Interviewer: The target is a DUF192 domain-containing protein from a Dehalococcoidia bacterium, possibly just one domain of it: MLPITQLTVTSADGESSVTLTVEIANRSDQRQRGLMFRESMDELAGMLFVFPGDRSGGFWMRNTLIPLDIAYLGADGTVLEIVHGVPLSLDILTPTQPYRYTLEVNGGWFERQGLGVGDVVAIPAGVEAR

The starting design is an 87-residue minibinder: GNPESEYNVLTIVLTPEEAAALQAIYVQHFAGYPPLGPEELAKLRAIRRKFKRALKKAKDDPEKRAEIKENIKVLRRLIKKVEKALQ

Computed backbone of the complex, before any changes:
Amino acid sequence: MLPITQLTVTSADGESSVTLTVEIANRSDQRQRGLMFRESMDELAGMLFVFPGDRSGGFWMRNTLIPLDIAYLGADGTVLEIVHGVPLSLDILTPTQPYRYTLEVNGGWFERQGLGVGDVVAIPAGVEAR
Amino acid sequence: GNPESEYNVLTIVLTPEEAAALQAIYVQHFAGYPPLGPEELAKLRAIRRKFKRALKKAKDDPEKRAEIKENIKVLRRLIKKVEKALQ
């Protein structure tokens, strides 16, 4: 099964933070499957996608029923862009700049937590793509 | 997820109305308001029927059939959760 870790997202002003429990997708097959075929996900759960280097390719909602917020993160964990995944859409949700990680959480999660672009995800040490 | 491999395997695409209905069900689940009702259950069952019809149309494509079957299983589990919430 996928590794699981805790992941803290902190507002840019440092005034608030939220801790998620995330599965880590650090192999190509894990990244391709993502959250496919899940009927639900806890509010403070998610998936962190880890790439071997910066990339520009987008994400899609193939076989994914859970609406998602898809956050593209820089190598330092900064939230660069958030896109919203529509259930089962085959649209490629391409970000406007290169990223190192993607964080997927329940749709609307960032808004509900008062978090967004510019906030920082604390990437755990030793999280590497394989 | 991330589309790093072939795109030749197609899955069922929802209409905007169907996607919005499913999204509304998830919003109600997280917000706790309004409570789920029989209308939401009916929408889920209609989406499951769409997948069952697509399964019949995919007779000659084992990979597509396997994906459709897995989505039907997920929809069945979600329907059970909504049925339980209505009791």
């Amino acid at each position: 099964m996928l590794p699981i870790t805790q992941l803290t997202v902190t507002s840019a002003d440092g005034e608030s933070s939220v801790t998620l429990t995330v599965e880590i997708a650090n192999r190509s097959d894990q990244r391709q499957r993502g959250l496919m075929f899940r009927e639900s996900m806890d509010e403070l759960a998610g998936m962190l996608f880890v790439f071997p280097g910066d990339r520009s390719g987008g994400f899609w909602m193939r076989n994914t029923l859970i609406p998602l917020d898809i956050a593209y993160l820089g190598a330092d964990g900064t939230v660069l862009e958030i896109v919203h995944g529509v259930p089962l859409s085959l649209d490629i949700l391409t970000p406007t700049q290169p990223y190192r990680y993607t964080l997927e959480v329940n749709g609307g999660w960032f808004e509900r937590q008062g978090l967004g672009v510019g906030d920082v995800v604390a990437i755990p040490a030793g999280v590497e793509a394989r | 997820g991330n589309p790093e491999s072939e795109y030749n395997v197609l899955t069922i695409v929802l209409t905007p109305e169907e996607a919005a209905a499913l999204q509304a069900i998830y919003v109600q689940h997280f917000a706790g308001y309004p409570p789920l009702g029989p209308e939401e259950l009916a929408k889920l069952r209609a989406i499951r029927r769409k997948f069952k019809r697509a399964l019949k149309k995919a007779k000659d494509d084992p990979e597509k059939r396997a994906e459709i079957k897995e989505n039907i299983k997920v929809l069945r589990r979600l329907i059970k959760k909504v049925e339980k919430a209505l009791q």

Where do they meet?

Designer: Mostly on the target's loops. The binder's third helix lies against target Phe37, Glu39, Arg62, Asn63 and Leu65, its first helix covers Pro67 and Pro87, and its N-terminal loop reaches Phe59 and Trp60. All structures and binding changes here are a computational model's predictions, not observations.

Interviewer: What do the replacements A19I, F30M and E70M do together?

Designer: The mutant is predicted to bind more tightly and becomes the template, the design against which new mutants are compared. The contacts don't show why. Binder Ala19 grazed target Val86 and Pro87, and Phe30 rested on Glu43 and Asn106, yet neither successor holds a steady contact. Met70 touches target Phe37 as Glu70 did, while some N-terminal contacts disappear. No single replacement can take the credit.

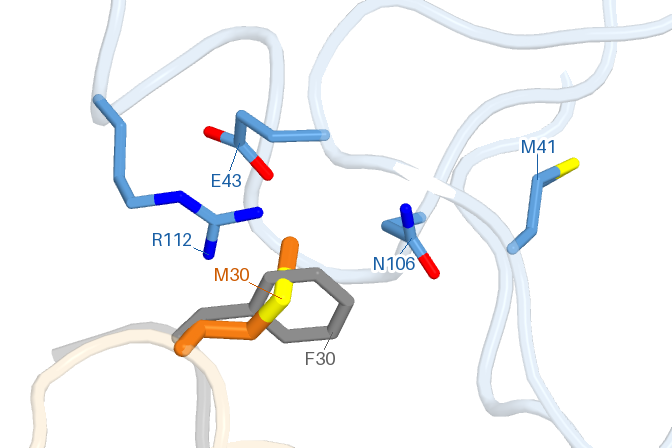
F30M near target Met41, Glu43, Asn106 and Arg112, with the old side chain gray, the new one orange and target residues blue. Here and below, any dashes link polar atoms that lie close in one sampled model; the description keeps to bonds found in a majority of the models.

Interviewer: What about M70Q alone?

Designer: It is predicted to be beneficial, so Gln70 enters the template. Both side chains lie against target Phe37, and binder Pro3 loses its touch on Gly58. A polar amide might suit a partly exposed spot on the third helix, but no new contact explains the gain.

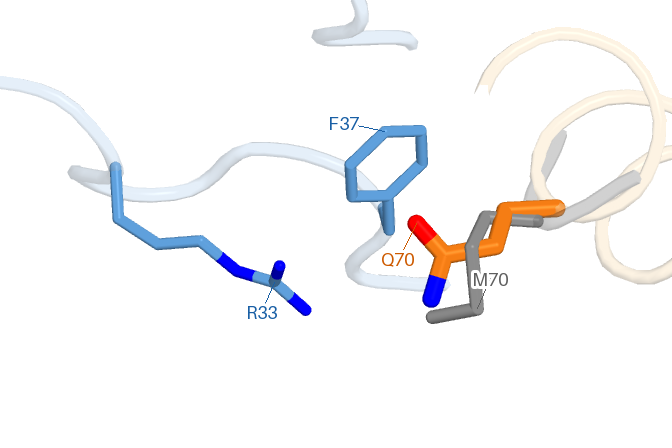
M70Q beside target Arg33 and Phe37.

Interviewer: And E67M, Q70Y and L78V, all on that helix?

Designer: That set is predicted to be highly damaging and is dropped. Binder Glu67 formed a salt bridge with target Arg62 and a hydrogen bond with Asn63, which methionine cannot reproduce. Tyr70 adds bulk by target Phe37, and Val78 has less reach than the leucine that touched Glu39. The mutant has no reliable placement on the target, so these are only possible causes.

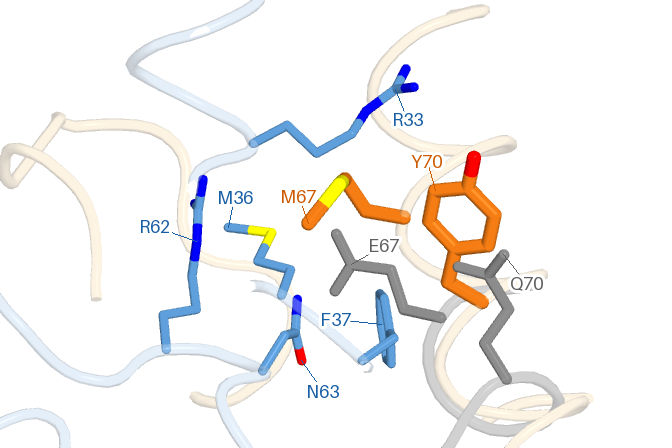
E67M and Q70Y with target Arg33, Phe37, Arg62 and Asn63.

Interviewer: How do I19V, M30I and L75I fare?

Designer: Binding is predicted to be much weaker, and the template stays. In it, binder Ile19 now touches target Val86, Met30 touches Asn106, and Leu75 meets Leu65. The replacements all remain hydrophobic, so shape may be the issue, but the modelled complex is too uncertain to say where.

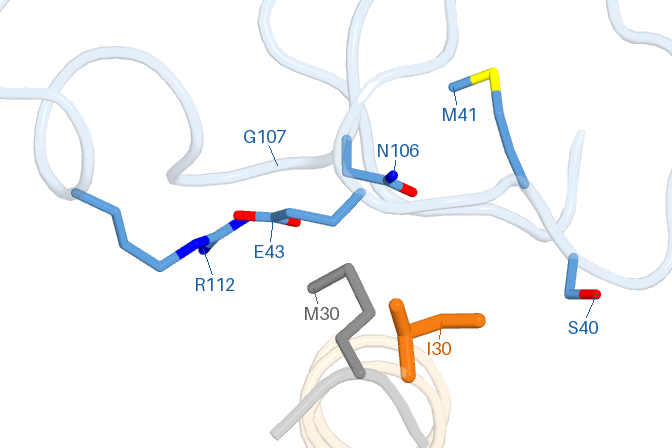
M30I, overlaid on the template's pose, near target Glu43, Asn106 and Arg112.

Interviewer: What happens with L22V, Y26H and K81N?

Designer: They are predicted to be strongly deleterious, and none is kept. Binder Leu22 sat against target Leu65 and Pro87, Tyr26 against Ser40, Ile66 and Pro67, and Lys81 paired with Glu39. Valine offers less hydrophobic surface, histidine is a smaller polar ring, and asparagine cannot form a salt bridge. With no trustworthy structure, their effects can't be separated.

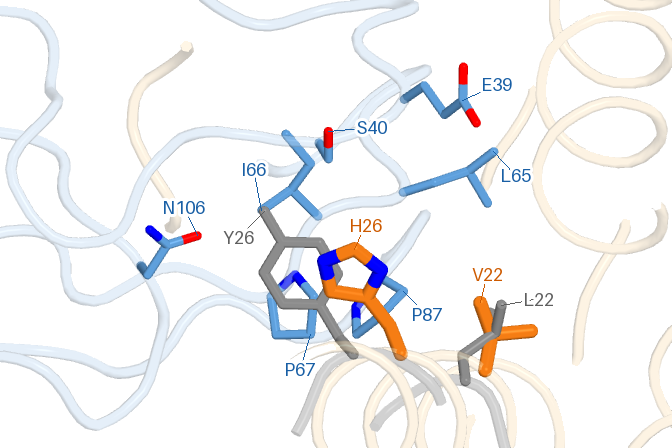
Y26H and L22V, superimposed on the template's pose, around target Leu65, Pro67 and Pro87.

Interviewer: Suppose the only replacement is L78Q.

Designer: That mutant is predicted to bind far more weakly, so the template retains leucine. Binder Leu78 leaned on target Glu39, and glutamine trades its nonpolar tip for an amide. These surroundings may accommodate that poorly, though the binder's new position is too uncertain to tell.

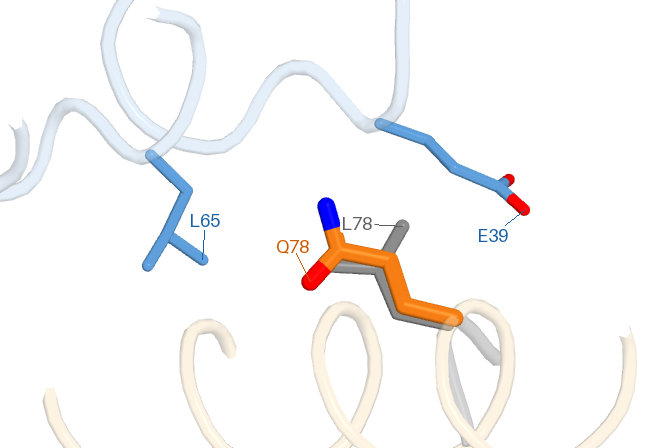
L78Q next to target Glu39 and Leu65.

Interviewer: And E67R by itself?

Designer: It is predicted to be severely damaging and is set aside. Binder Glu67 touched target Phe37, hydrogen-bonded to Asn63 and paired with Arg62. Arginine would put one positive charge beside another. Repulsion is a reasonable inference, although no dependable complex emerges to confirm it.

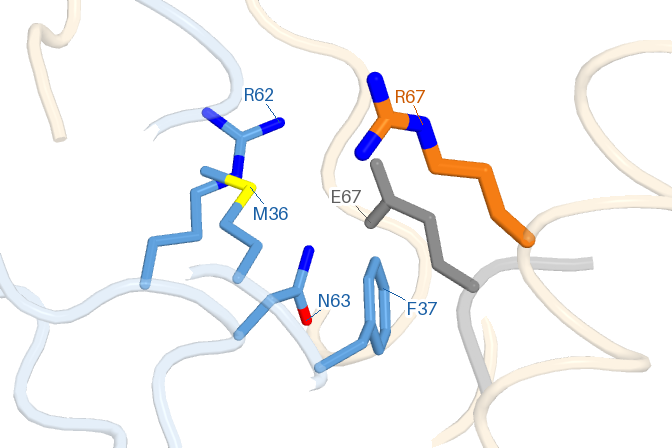
E67R among target Met36, Phe37, Arg62 and Asn63.

Interviewer: What of Y26M, R77K and K81H?

Designer: Much weaker binding is predicted, leaving the template unchanged. Methionine removes the ring that binder Tyr26 laid on target Ser40, Ile66 and Pro67. Binder Arg77 and Lys81 both met target Glu39. Lys77 keeps a positive charge, but histidine at 81 is shorter and mostly neutral, which could undo the salt bridge. The new contacts can't be read reliably.

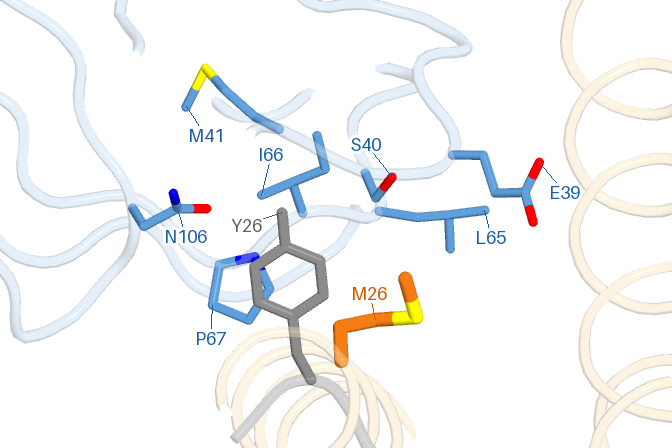
Y26M, placed on the template's pose, near target Ser40, Ile66 and Pro67.

Interviewer: How about F51N, L78R and K81R?

Designer: This combination is predicted to be very deleterious, and it isn't adopted. Binder Phe51, on the second helix, made a hydrophobic contact with target Leu88 that asparagine would poorly replace. Arginines at binder 78 and 81 could complement target Glu39 in charge, but might crowd each other and Arg77. That is conjecture, since the mutant finds no convincing orientation.

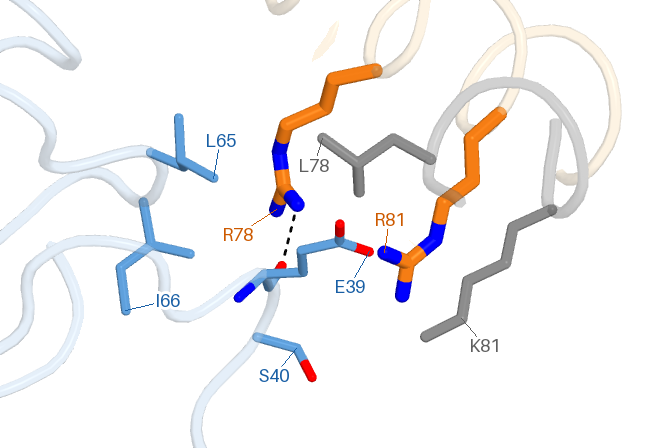
L78R and K81R by target Glu39, Ser40 and Leu65.

Interviewer: What comes of Y26V, Q70M and L78Q?

Designer: The mutant is predicted to bind far more tightly and becomes the template. On the first helix, binder Val26 keeps target Pro67 and gains Asn106, giving up tyrosine's contacts with Ser40 and Ile66. Met70 stays on target Phe37, and Gln78 hydrogen-bonds to the backbone of Glu39. Binder Met30 leaves Asn106, while at the N-terminus Gly1 gains a hydrogen bond to target Glu104 and Asn2 bonds to Trp60.

L78Q alone was predicted to be highly damaging, and Q70M reverses an earlier gain, so context matters. Perhaps the smaller valine lets the binder settle where Gln78 can reach the backbone, but Y26V is not isolated here.

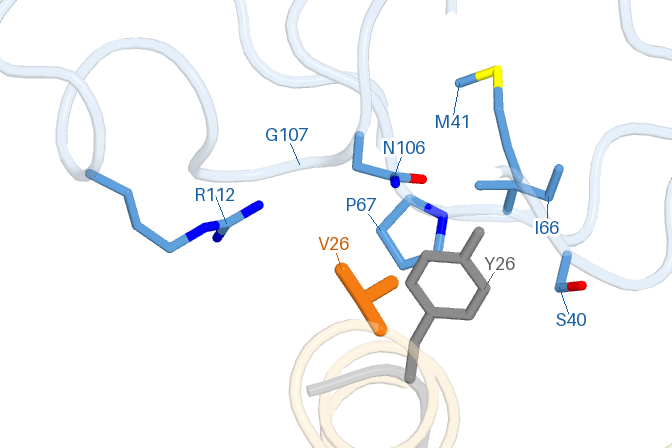
Y26V near target Ser40, Ile66, Pro67 and Asn106.

Interviewer: From there, what do E4K, Q23R and N71D do?

Designer: They are predicted to weaken binding sharply and are discarded. Binder Glu4 lay against target Trp60 and Ile92, with a backbone hydrogen bond to Gly58. Gln23 bonded to the backbone of target Gly107, and Asn71 to Asn63. Every replacement alters charge, and Asp71 also loses the amide's hydrogen-bond donor. Any could matter, as the resulting arrangement is unresolved.

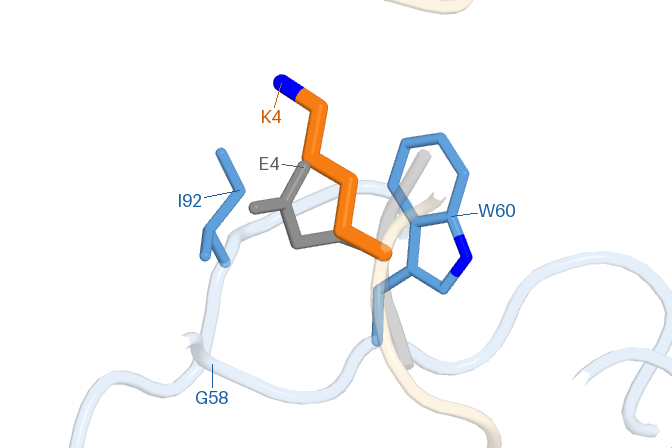
E4K with target Gly58, Trp60 and Ile92.

Interviewer: And E4Q, S5R and E67Y?

Designer: The prediction is strongly deleterious, so the template stands. Gln4 keeps glutamate's shape without its charge, and Arg5 adds a large cation where binder Ser5 only brushed target Gln32 and Trp60. Tyr67 cannot form the salt bridge to target Arg62. That loss fits the other results at 67, but it isn't isolated and the modelled placement is doubtful.

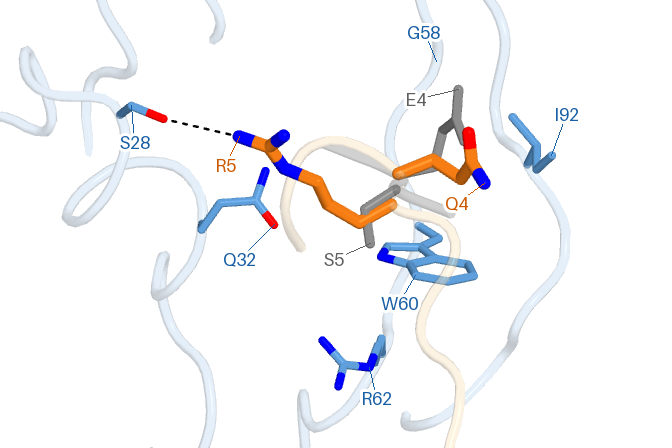
E4Q and S5R near target Gln32, Gly58, Trp60 and Ile92.

Interviewer: What is the result of S5M, M30Y and R77K?

Designer: These are predicted to be very damaging and go no further. Methionine enlarges the lightly engaged binder position 5. Tyrosine puts a rigid ring where flexible Met30 now touches target Glu43 and Arg112, and lysine shortens Arg77's reach toward Glu39. Without a credible structure, the cause stays open.

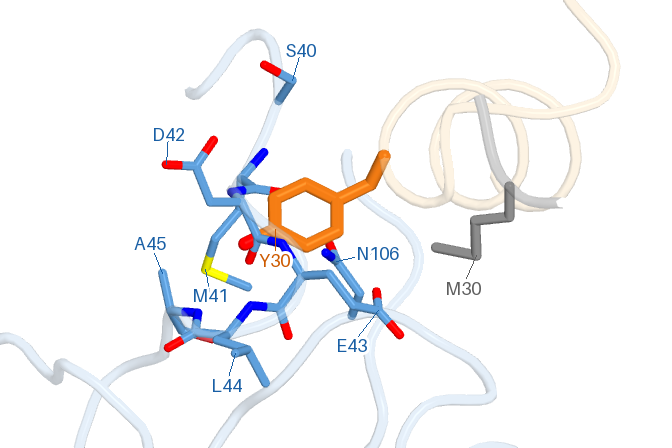
M30Y, laid over the template's pose, near target Met41, Glu43 and Asn106.

Interviewer: Does E67R behave differently in this template?

Designer: No, it is again predicted to bind much more weakly, and glutamate stays. Binder Glu67 still pairs with target Arg62 and hydrogen-bonds to Asn63. The mutant's geometry is uncertain, but the same result in both backgrounds suggests that a negative charge belongs here.

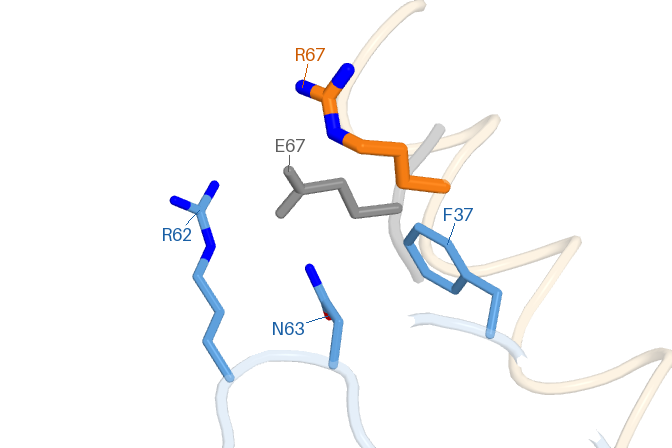
E67R, overlaid on the template's pose, with target Phe37, Arg62 and Asn63.

Interviewer: What about L14E?

Designer: It is predicted to be highly deleterious and is not carried forward. Binder Leu14, in the loop before the first helix, nestled against target Leu88. A carboxylate there would presumably shed water without finding a partner, although the model offers no firm arrangement to inspect.

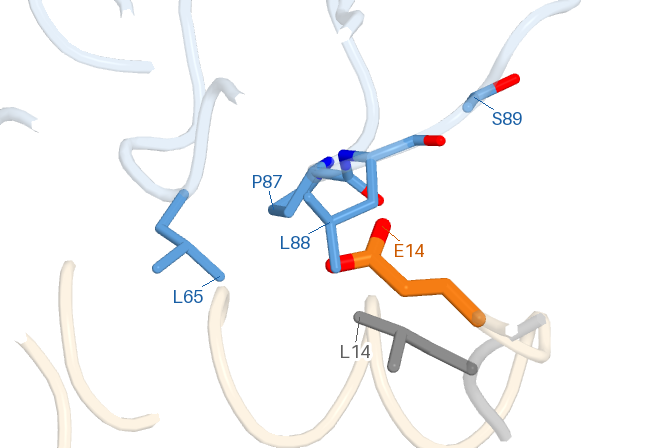
L14E beside target Leu65, Pro87 and Leu88.

Interviewer: And V74I?

Designer: The mutant is predicted to bind far more weakly, so valine remains. Binder Ile74 touches the same target residues as valine, namely Phe37, Glu39 and Leu65. Farther away, binder Pro3 gains target Ile92, but Gly1 and Asn2 lose their hydrogen bonds to Glu104 and Trp60. The extra carbon may shift the whole binder, as the local contacts don't explain the loss.

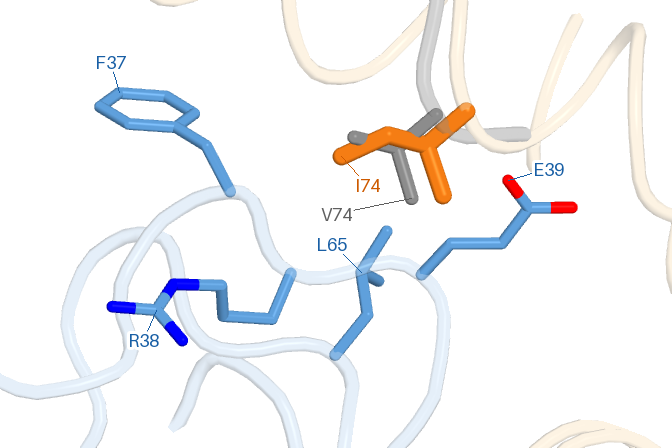
V74I among target Phe37, Arg38, Glu39 and Leu65.

Interviewer: What do G1E, P3I and S5K do?

Designer: They are predicted to be severely damaging, and the template is retained. Binder Gly1 bonded through its backbone to target Glu104, and Pro3 nested against Arg31, Phe49, Phe51 and Phe59. Neither Glu1 nor Ile3 keeps a steady contact, Lys5 only grazes target Gln32, and Asn2 loses its hydrogen bonds to Trp60 and Arg62. The tail seems to come loose, perhaps through repulsion from Glu104 or loss of proline's shape.

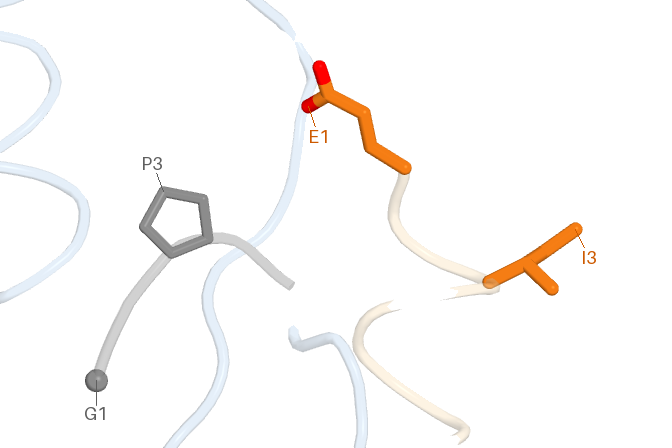
G1E and P3I, with the old binder laid onto the new pose and no target residue close enough to draw.

Interviewer: Which design is best overall?

Designer: The one carrying A19I, Y26V, F30M, E70M and L78Q. It is predicted to bind far more tightly than the starting design, with a confidently modelled interface.

Its sequence is: GNPESEYNVLTIVLTPEEIAALQAIVVQHMAGYPPLGPEELAKLRAIRRKFKRALKKAKDDPEKRAEIKMNIKVLRRQIKKVEKALQ

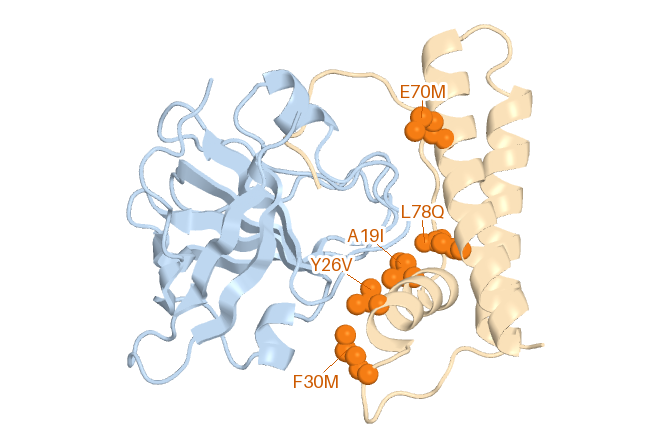
The whole final complex, with the target pale blue, the binder pale orange and side chains that differ from the start as orange spheres.

Interviewer: So what does this target want from a binder?

Designer: Single replacements give the clearest guidance. The predictions favor glutamate at binder 67, facing target Arg62 and Asn63, hydrophobic leucine at 14 against Leu88, and compact valine at 74 between Phe37, Glu39 and Leu65. They also favor Val26 on target Pro67, Met70 on Phe37 and Gln78 at the Glu39 backbone, taken as a set.

On evidence from combined replacements, they favor keeping the binder's Gly1, Asn2 and Pro3 tail, with proline against the target's aromatic residues. The same goes for amides at binder 23 and 71, Arg77 and Lys81 near target Glu39, and nonpolar side chains at binder 19, 22, 51 and 75. The changes to avoid are a positive charge at 67, a negative charge at 14, extra bulk at 74, and glutamine at 78 without its accompanying replacements.